# Side-chain swaps in a minibinder against a PRC-barrel protein

The starting design was a 72-residue minibinder, modelled along a strand of a PRC-barrel domain-containing protein from the TACK group. No binder here was made or tested, and all structures and outcomes were computed.

Target: MGITLSELKGKNVYTQDARRIGEIIDFGFKIGETTPFFVVRTPSGKPLEIPWSSVAAAKDIVLLKPDFQVPEDLLVQPAMPVATPQTTQAQPAQQPRFGIFKKSEQKICPYCGKPATWIPQYQRWYCYNCQKYID

Starting design: QNDSEAALYARYGKRMAELLQEFNEKIGTKAVRISDGTVYLNLMALSDEQLAELDKMWAEFEEEFRRELAAA

Predicted complex (target, then binder):
């Protein structure tokens, strides 16, 4: 017995990398086509239509095939209103204070020696010069 | 490329859309929407009992379709 619409509703969808795509909110099909699709509410708040041909497994969760490409902007939550740094700019940024603050933690790419960038979504360091994760 | 298979899928797709529209009227909601030949079912608009009823209709319809597909 396959998955039912009752079981599909609200089910979480993941990639092979354990990235959560969102929850299933809609089901659909195009008349004349052989593969239905489902719609996921993504973290961005935008819906994503995923064809069932892209599903690798469906039990407690829906697992997508490894070759399915998710648009990166759908997995980023909408930017919260950024608190303006105006208060910081209103204060004199005095160089004499550098001796009482620790330098910012900075990870250096072991392959090229250039600074790496922290990617919060993956909890990893990425080197844009080498185009790969270094940790 | 099986043209009779493609015609079968189109016929059953239309029939399923009609059944879903009838279901939509039965429950008094707009959970089913058809746009440009595409059927959308809003799963969040249906109660657990309504989804269970729909699951039964879908399963019966799929079994009939599978039998006709195998015979084609």
């Amino acid at each position: 017995m396959g998955i039912t619409l009752s079981e599909l509703k609200g089910k979480n969808v993941y990639t092979q990398d354990a990235r959560r795509i969102g929850e299933i909110i809609d089901f659909g099909f195009k008349i004349g086509e052989t593969t239905p699709f489902f719609v996921v509410r993504t973290p961005s708040g935008k819906p994503l239509e995923i064809p069932w041909s892209s599903v690798a497994a469906a039990k407690d969760i829906v697992l997508l095939k490894p070759d399915f490409q998710v648009p990166e902007d759908l997995l980023v939550q909408p930017a919260m209103p950024v608190a303006t740094p105006q208060t910081t700019q209103a204060q004199p940024a005095q160089q004499p204070r550098f001796g009482i603050f620790k330098k910012s933690e900075q990870k250096i790419c072991p392959y090229c020696g250039k600074p790496a960038t922290w990617i919060p979504q993956y909890q990893r360091w990425y080197c844009y010069n080498c185009q790969k994760y270094i940790d | 490329q099986n043209d009779s298979e493609a015609a079968l899928y189109a016929r059953y797709g239309k029939r399923m859309a009609e059944l879903l529209q009838e279901f939509n009227e039965k429950i008094g909601t707009k959970a089913v929407r058809i746009s440009d030949g595409t059927v959308y079912l809003n799963l969040m608009a249906l109660s657990d009992e309504q989804l269970a009823e729909l699951d039964k209709m879908w399963a019966e319809f799929e079994e009939e379709f599978r039998r006709e597909l195998a015979a084609a």

Binder G37, V39, L41 and L43 made backbone hydrogen bonds to target I31, F29, F27 and I25, respectively, as neighboring strands do in a sheet. Around this pairing, binder M16, L20 and W58 covered target F29, while binder L43, L54 and W58 met target L5.

Below, the target's residues are labelled as such, and all others belong to the binder. Each trial was built on and compared with the working design, the best up to that point.

## Trial 1: K14V and L43N

K14, in the first helix, grazed target I31. Loop residue L43 nestled among target L5, L8, K9 and I25 through F27. Together, K14V and L43N greatly decreased predicted affinity and were dropped. No reliable complex emerged, possibly because polar asparagine suited leucine's largely nonpolar site poorly.

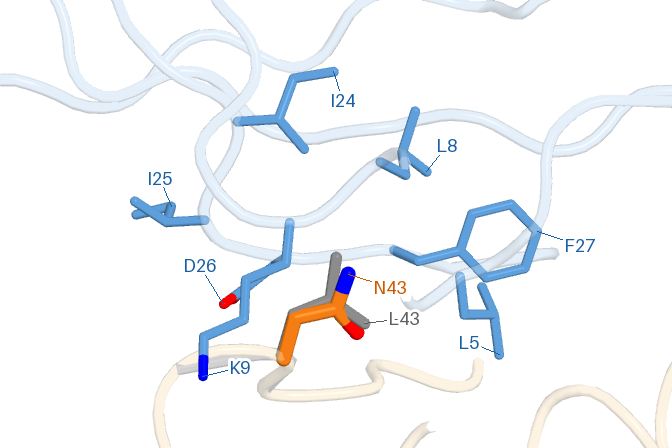
L43N laid onto the earlier pose, with the old side chain gray, the new one orange and target residues, including L5, I25 and F27, blue. Each close-up shows one of several predicted models, with close polar atoms joined by dashes; the text counts only contacts that most of the models share.

## Trial 2: L43P, A52I and D55N

L43 paired with target I25. In the second helix, A52 brushed target S6, and D55 hydrogen-bonded to target L5 and S6. Swapping in L43P, A52I and D55N gave a far weaker predicted binder, which was set aside. It could not be placed with confidence. Proline lacks a backbone NH and restricts the chain, so it may have disrupted the pairing.

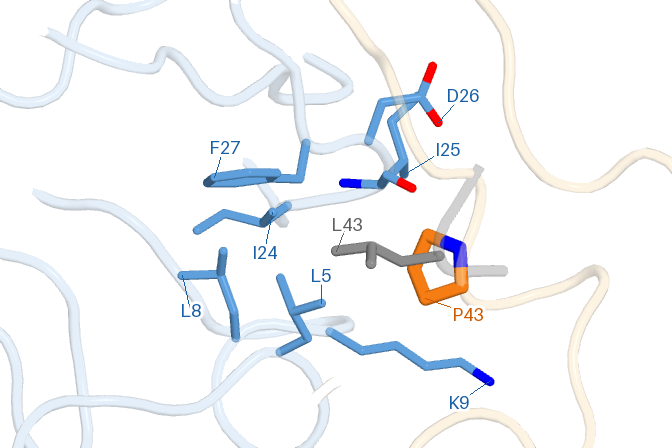
L43P laid onto the earlier pose beside target I25, D26 and F27.

## Trial 3: G13Q, S35V and A59D

G13, in the first helix, scarcely reached target F29 and I31, while S35 and A59 had no stable partners. G13Q, S35V and A59D left the binder stronger in prediction, and all entered the working design.

Q13 lay against target I31 and I100 and hydrogen-bonded to the backbone of target G32 and E33. V35 stayed clear, and D59 only skimmed target M1. Glutamine's amide reaching the target loop seemed the likeliest benefit, though it was not isolated.

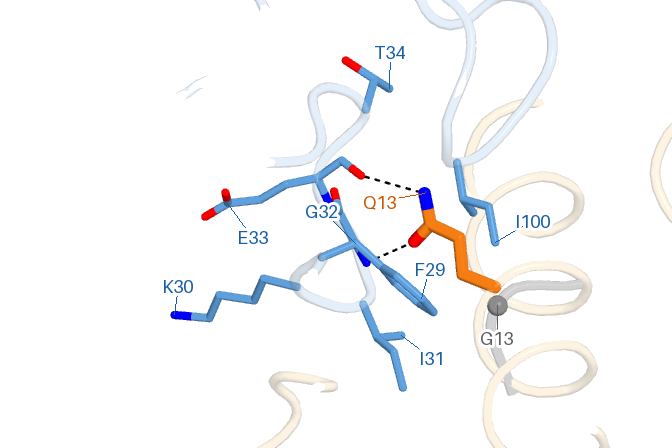
G13Q beside target I31, G32, E33 and I100, with the old binder laid onto the new pose.

## Trial 4: Y9L, K30R and D55G

Y9, in the first helix, grazed target G99, loop residue K30 had no lasting contact, and D55 bonded to target L5 and S6. Y9L, K30R and D55G hardly altered predicted affinity and were not kept. L9 met target T34, G55 lost the aspartate's hydrogen bonds, and Q13 and M16 left target I100. Either those bonds mattered little, or gains and losses cancelled.

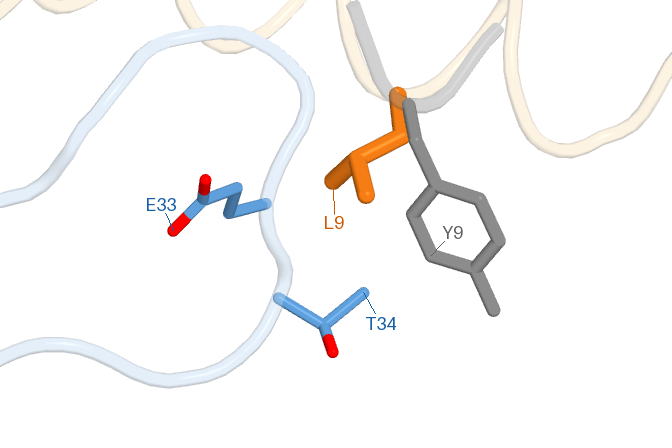
Y9L near target E33 and T34, with the old binder overlaid on the new pose.

## Trial 5: E5D and A52I

E5, in the first helix, sat off the interface, and A52 brushed target S6. Swapping in E5D and A52I gave an about equally good predicted binder, so the working design stood. Neither residue gained a partner, suggesting that both positions were peripheral.

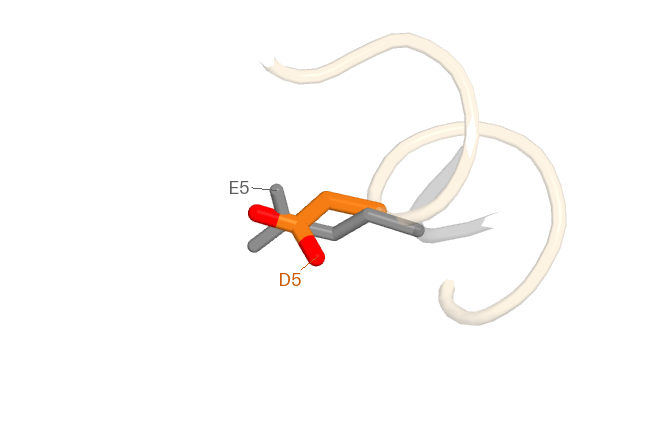
E5D in the overlaid binders, with no target residue close enough to draw.

## Trial 6: M16L and K30R

M16, in the first helix, rested on target F29 and I100, while K30 lacked a steady partner. M16L and K30R left the binder about as good in prediction and were not carried forward. L16 kept the same partners and R30 found none, so leucine apparently supplied similar nonpolar cover.

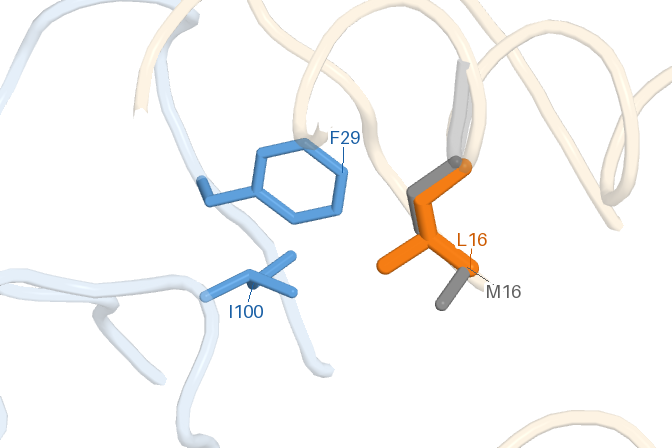
M16L beside target F29 and I100.

## Trial 7: Q13G and E62M

Q13 engaged target I31, G32, E33 and I100. E62, in the second helix, lightly touched target F98 and I100. Q13G and E62M decreased predicted affinity and were discarded. G13 lost the hydrogen bonds to the target loop, and M62 made no lasting contact. This supported a role for glutamine, although E62M may have contributed.

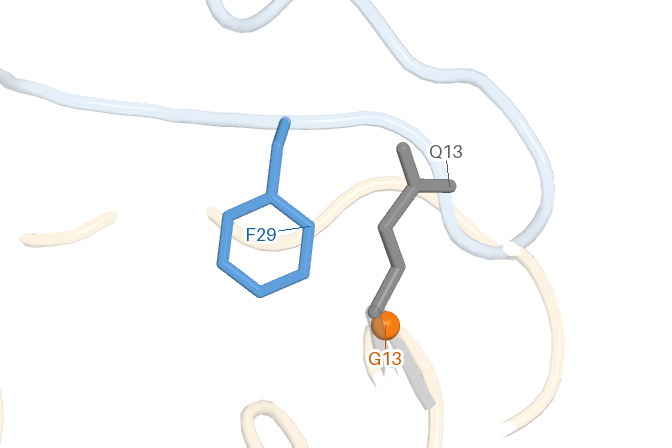
Q13G near target F29, with the old binder laid onto the new pose.

## Trial 8: Y9W and L51F

Y9 skimmed target G99, and L51, in the second helix, lay against target S6 and K9. Swapping in Y9W and L51F produced a weaker predicted binder, and neither stayed. W9 only grazed target T34. F51 reached target L5, but L41 lost that contact, hinting that the larger ring crowded the site.

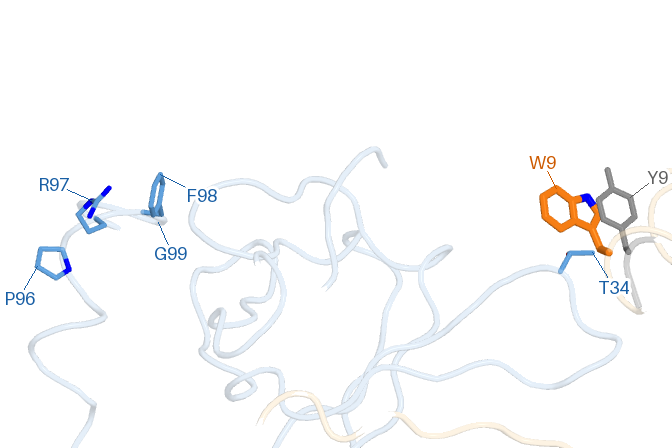
Y9W with target T34 and P96 through G99.

## Trial 9: R33P and D55G

Loop residue R33 had no stable partner. D55 touched target T4 and bonded to target L5 and S6. R33P and D55G left the binder stronger in prediction, making it the working design.

The pose shifted: P33 met target Y126, Y9 regained target T34, and Q13 settled against target F29, while G55 merely brushed target L5. Proline may have stiffened its loop as removing the aspartate let the binder resettle. D55G had brought no net gain with other swaps in trial 4, so it could not be credited alone.

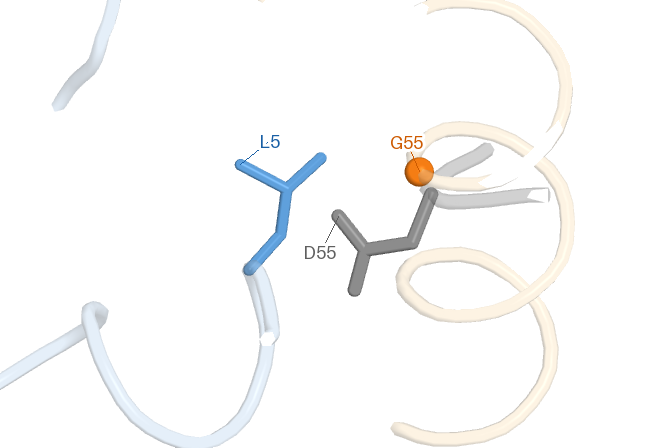
D55G near target L5, with the old binder overlaid on the new pose.

## Trial 10: K14R and E60Q

K14 now leaned on target I31, whereas E60, in the second helix, lay off the interface. K14R and E60Q increased predicted affinity, and both joined the working design. R14 still met target I31 and Q60 stayed clear, so the contacts did not explain the gain.

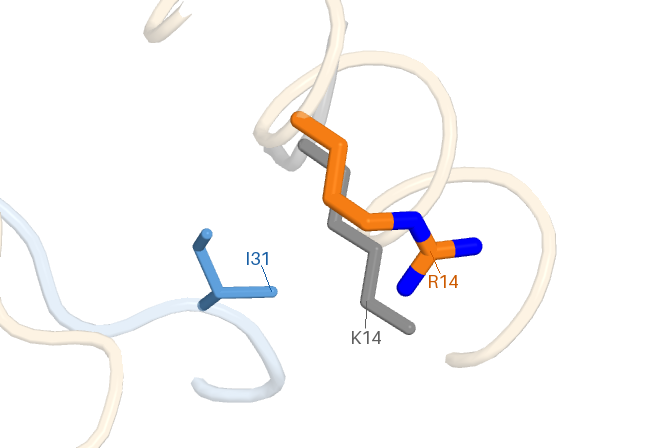
K14R beside target I31.

## Trial 11: A10V and L41V

A10, in the first helix, grazed target I31 and G32. L41, just past the strand, touched target L5, F27 and F29. Swapping in A10V and L41V gave a much weaker predicted binder, which was dropped. V10 made the same light contacts. V41 kept its backbone bond and packing with target F27 but lost target L5 and F29, probably because valine was too short to span the patch.

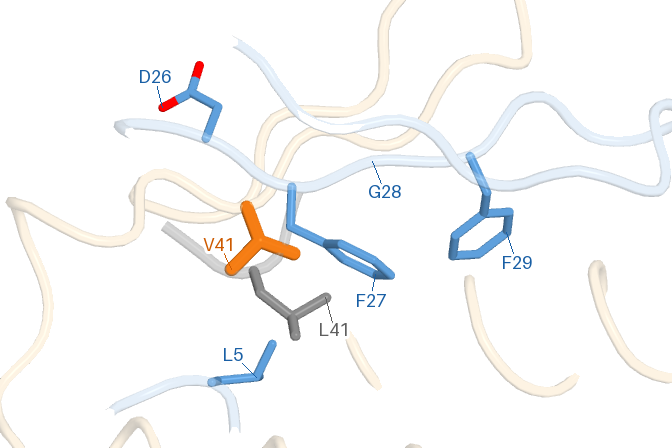
L41V among target L5, F27 and F29.

## Trial 12: V35A and N42Y

Of these loop residues, V35 had no steady contact, and N42 shared a backbone hydrogen bond with target D26. V35A and N42Y left the binder far weaker in prediction and were rejected. With no dependable pose, the cause remained uncertain, but a bulky ring may have distorted the loop between L41 and L43.

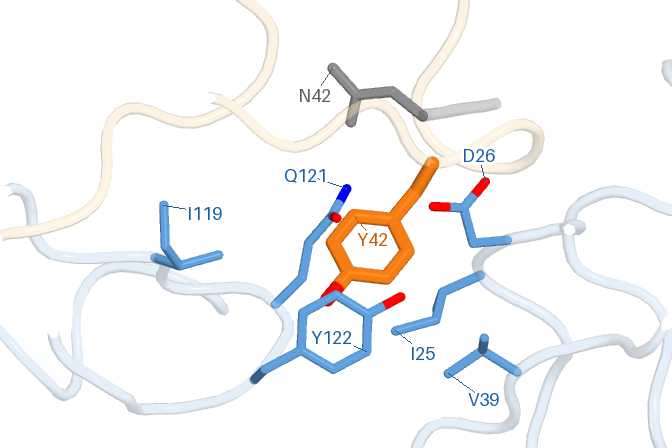
N42Y laid onto the earlier pose near target I25, D26 and Y122.

## Trial 13: M16I and M44V

M16 covered target F29, and loop residue M44 lay across target K9 and I25. M16I and M44V sharply decreased predicted affinity and were not kept. I16 still met target F29, but V44 lost target I25 and scarcely reached target K9. Shorter reach at 44 was a plausible cause, though isoleucine, branched near the backbone, may also have suited the helix less than methionine or leucine.

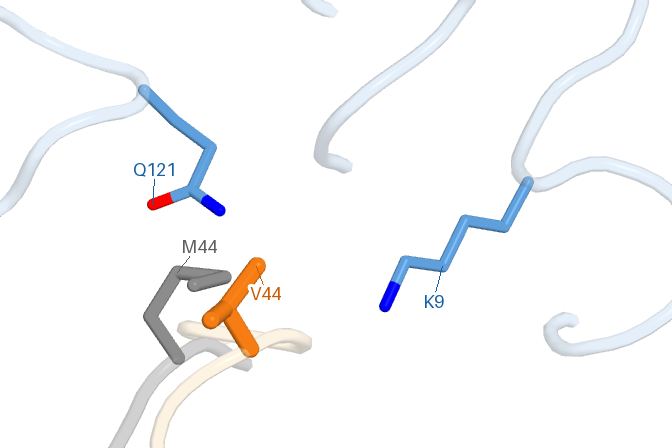
M44V near target K9 and Q121, with the old binder laid onto the new pose.

## Trial 14: A10L and G37I

A10 brushed target I31 and G32, and G37, just before the strand, paired with target I31. Swapping in A10L and G37I made a far weaker predicted binder, so the working design stood. L10 rested on target I31, and I37 kept the backbone bond. The contacts offered no explanation, although the loop may have needed glycine's flexibility.

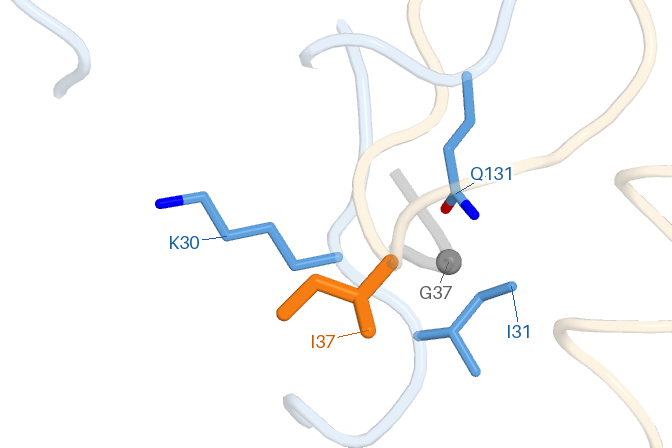
G37I beside target K30, I31 and Q131.

## Trial 15: D36P and L54M

Loop residue D36 lightly touched target K30, and L54, in the second helix, sat against target L5. D36P and L54M left the binder much weaker in prediction and were discarded. M54 retained its partner, but P36 had none. Hydrogen bonds from Q13 to target K30 and from L46 to target K9 disappeared, perhaps because a reshaped loop or altered packing disturbed the fit.

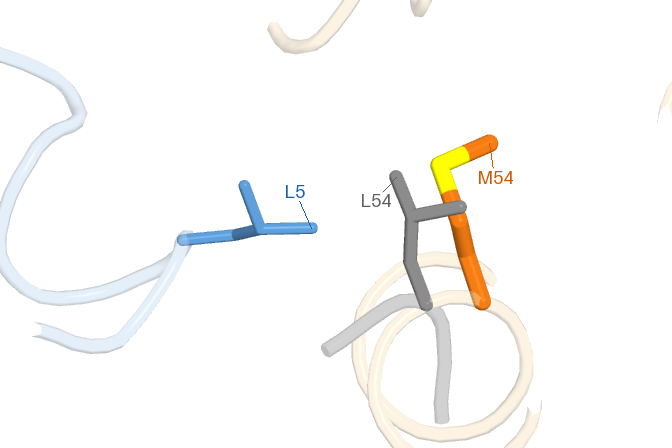
L54M beside target L5.

## Trial 16: V35F and W58M

V35 had no stable partner, while W58, in the second helix, spanned target F27, F29 and P36. V35F and W58M greatly decreased predicted affinity and were dropped. F35 stayed clear, and M58 only grazed target L5. Methionine probably could not replace tryptophan's broad face against the target's aromatic rings.

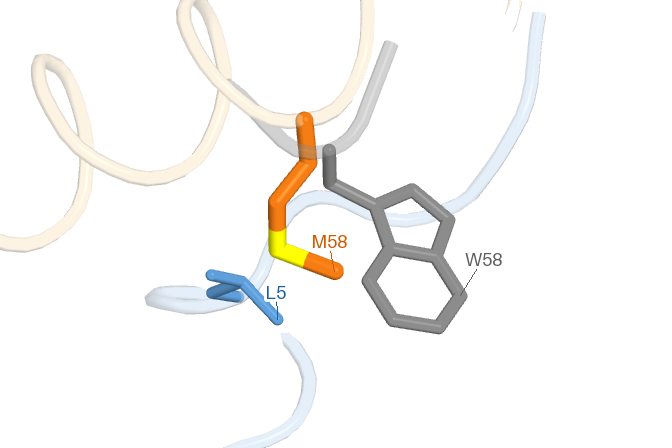
W58M near target L5, with the old binder overlaid on the new pose.

## The final design and what the target favored

The best design came from trial 10 and was predicted to bind far better than the start, with a confidently modelled interface. It carried G13Q, K14R, R33P, S35V, D55G, A59D and E60Q.

Final design: QNDSEAALYARYQRRMAELLQEFNEKIGTKAVPIVDGTVYLNLMALSDEQLAELGKMWDQFEEEFRRELAAA

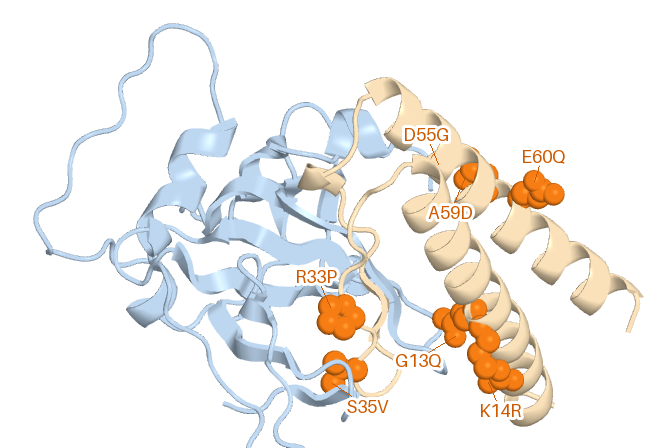
The whole final complex, with the target pale blue, the binder pale orange and side chains that differ from the start as orange spheres.

Because swaps always came in groups, preferences at single positions remained inferences. The predictions favored backbone pairing of G37, V39 and L41 with target I31, F29 and F27, surrounded by nonpolar side chains with enough reach. That meant leucines at 41, 43, 51 and 54 around target L5, methionine at 44 across target K9 and I25, and tryptophan at 58 with methionine or leucine at 16 over target F29. At the edge, they favored glutamine at 13 bonding to the target loop's backbone, whereas the hydrogen bonds of D55 were dispensable.

The predictions disfavored variants with asparagine or proline at 43, smaller side chains at 41, 44 or 58, added bulk at 37, 42 or 51, or proline at 36.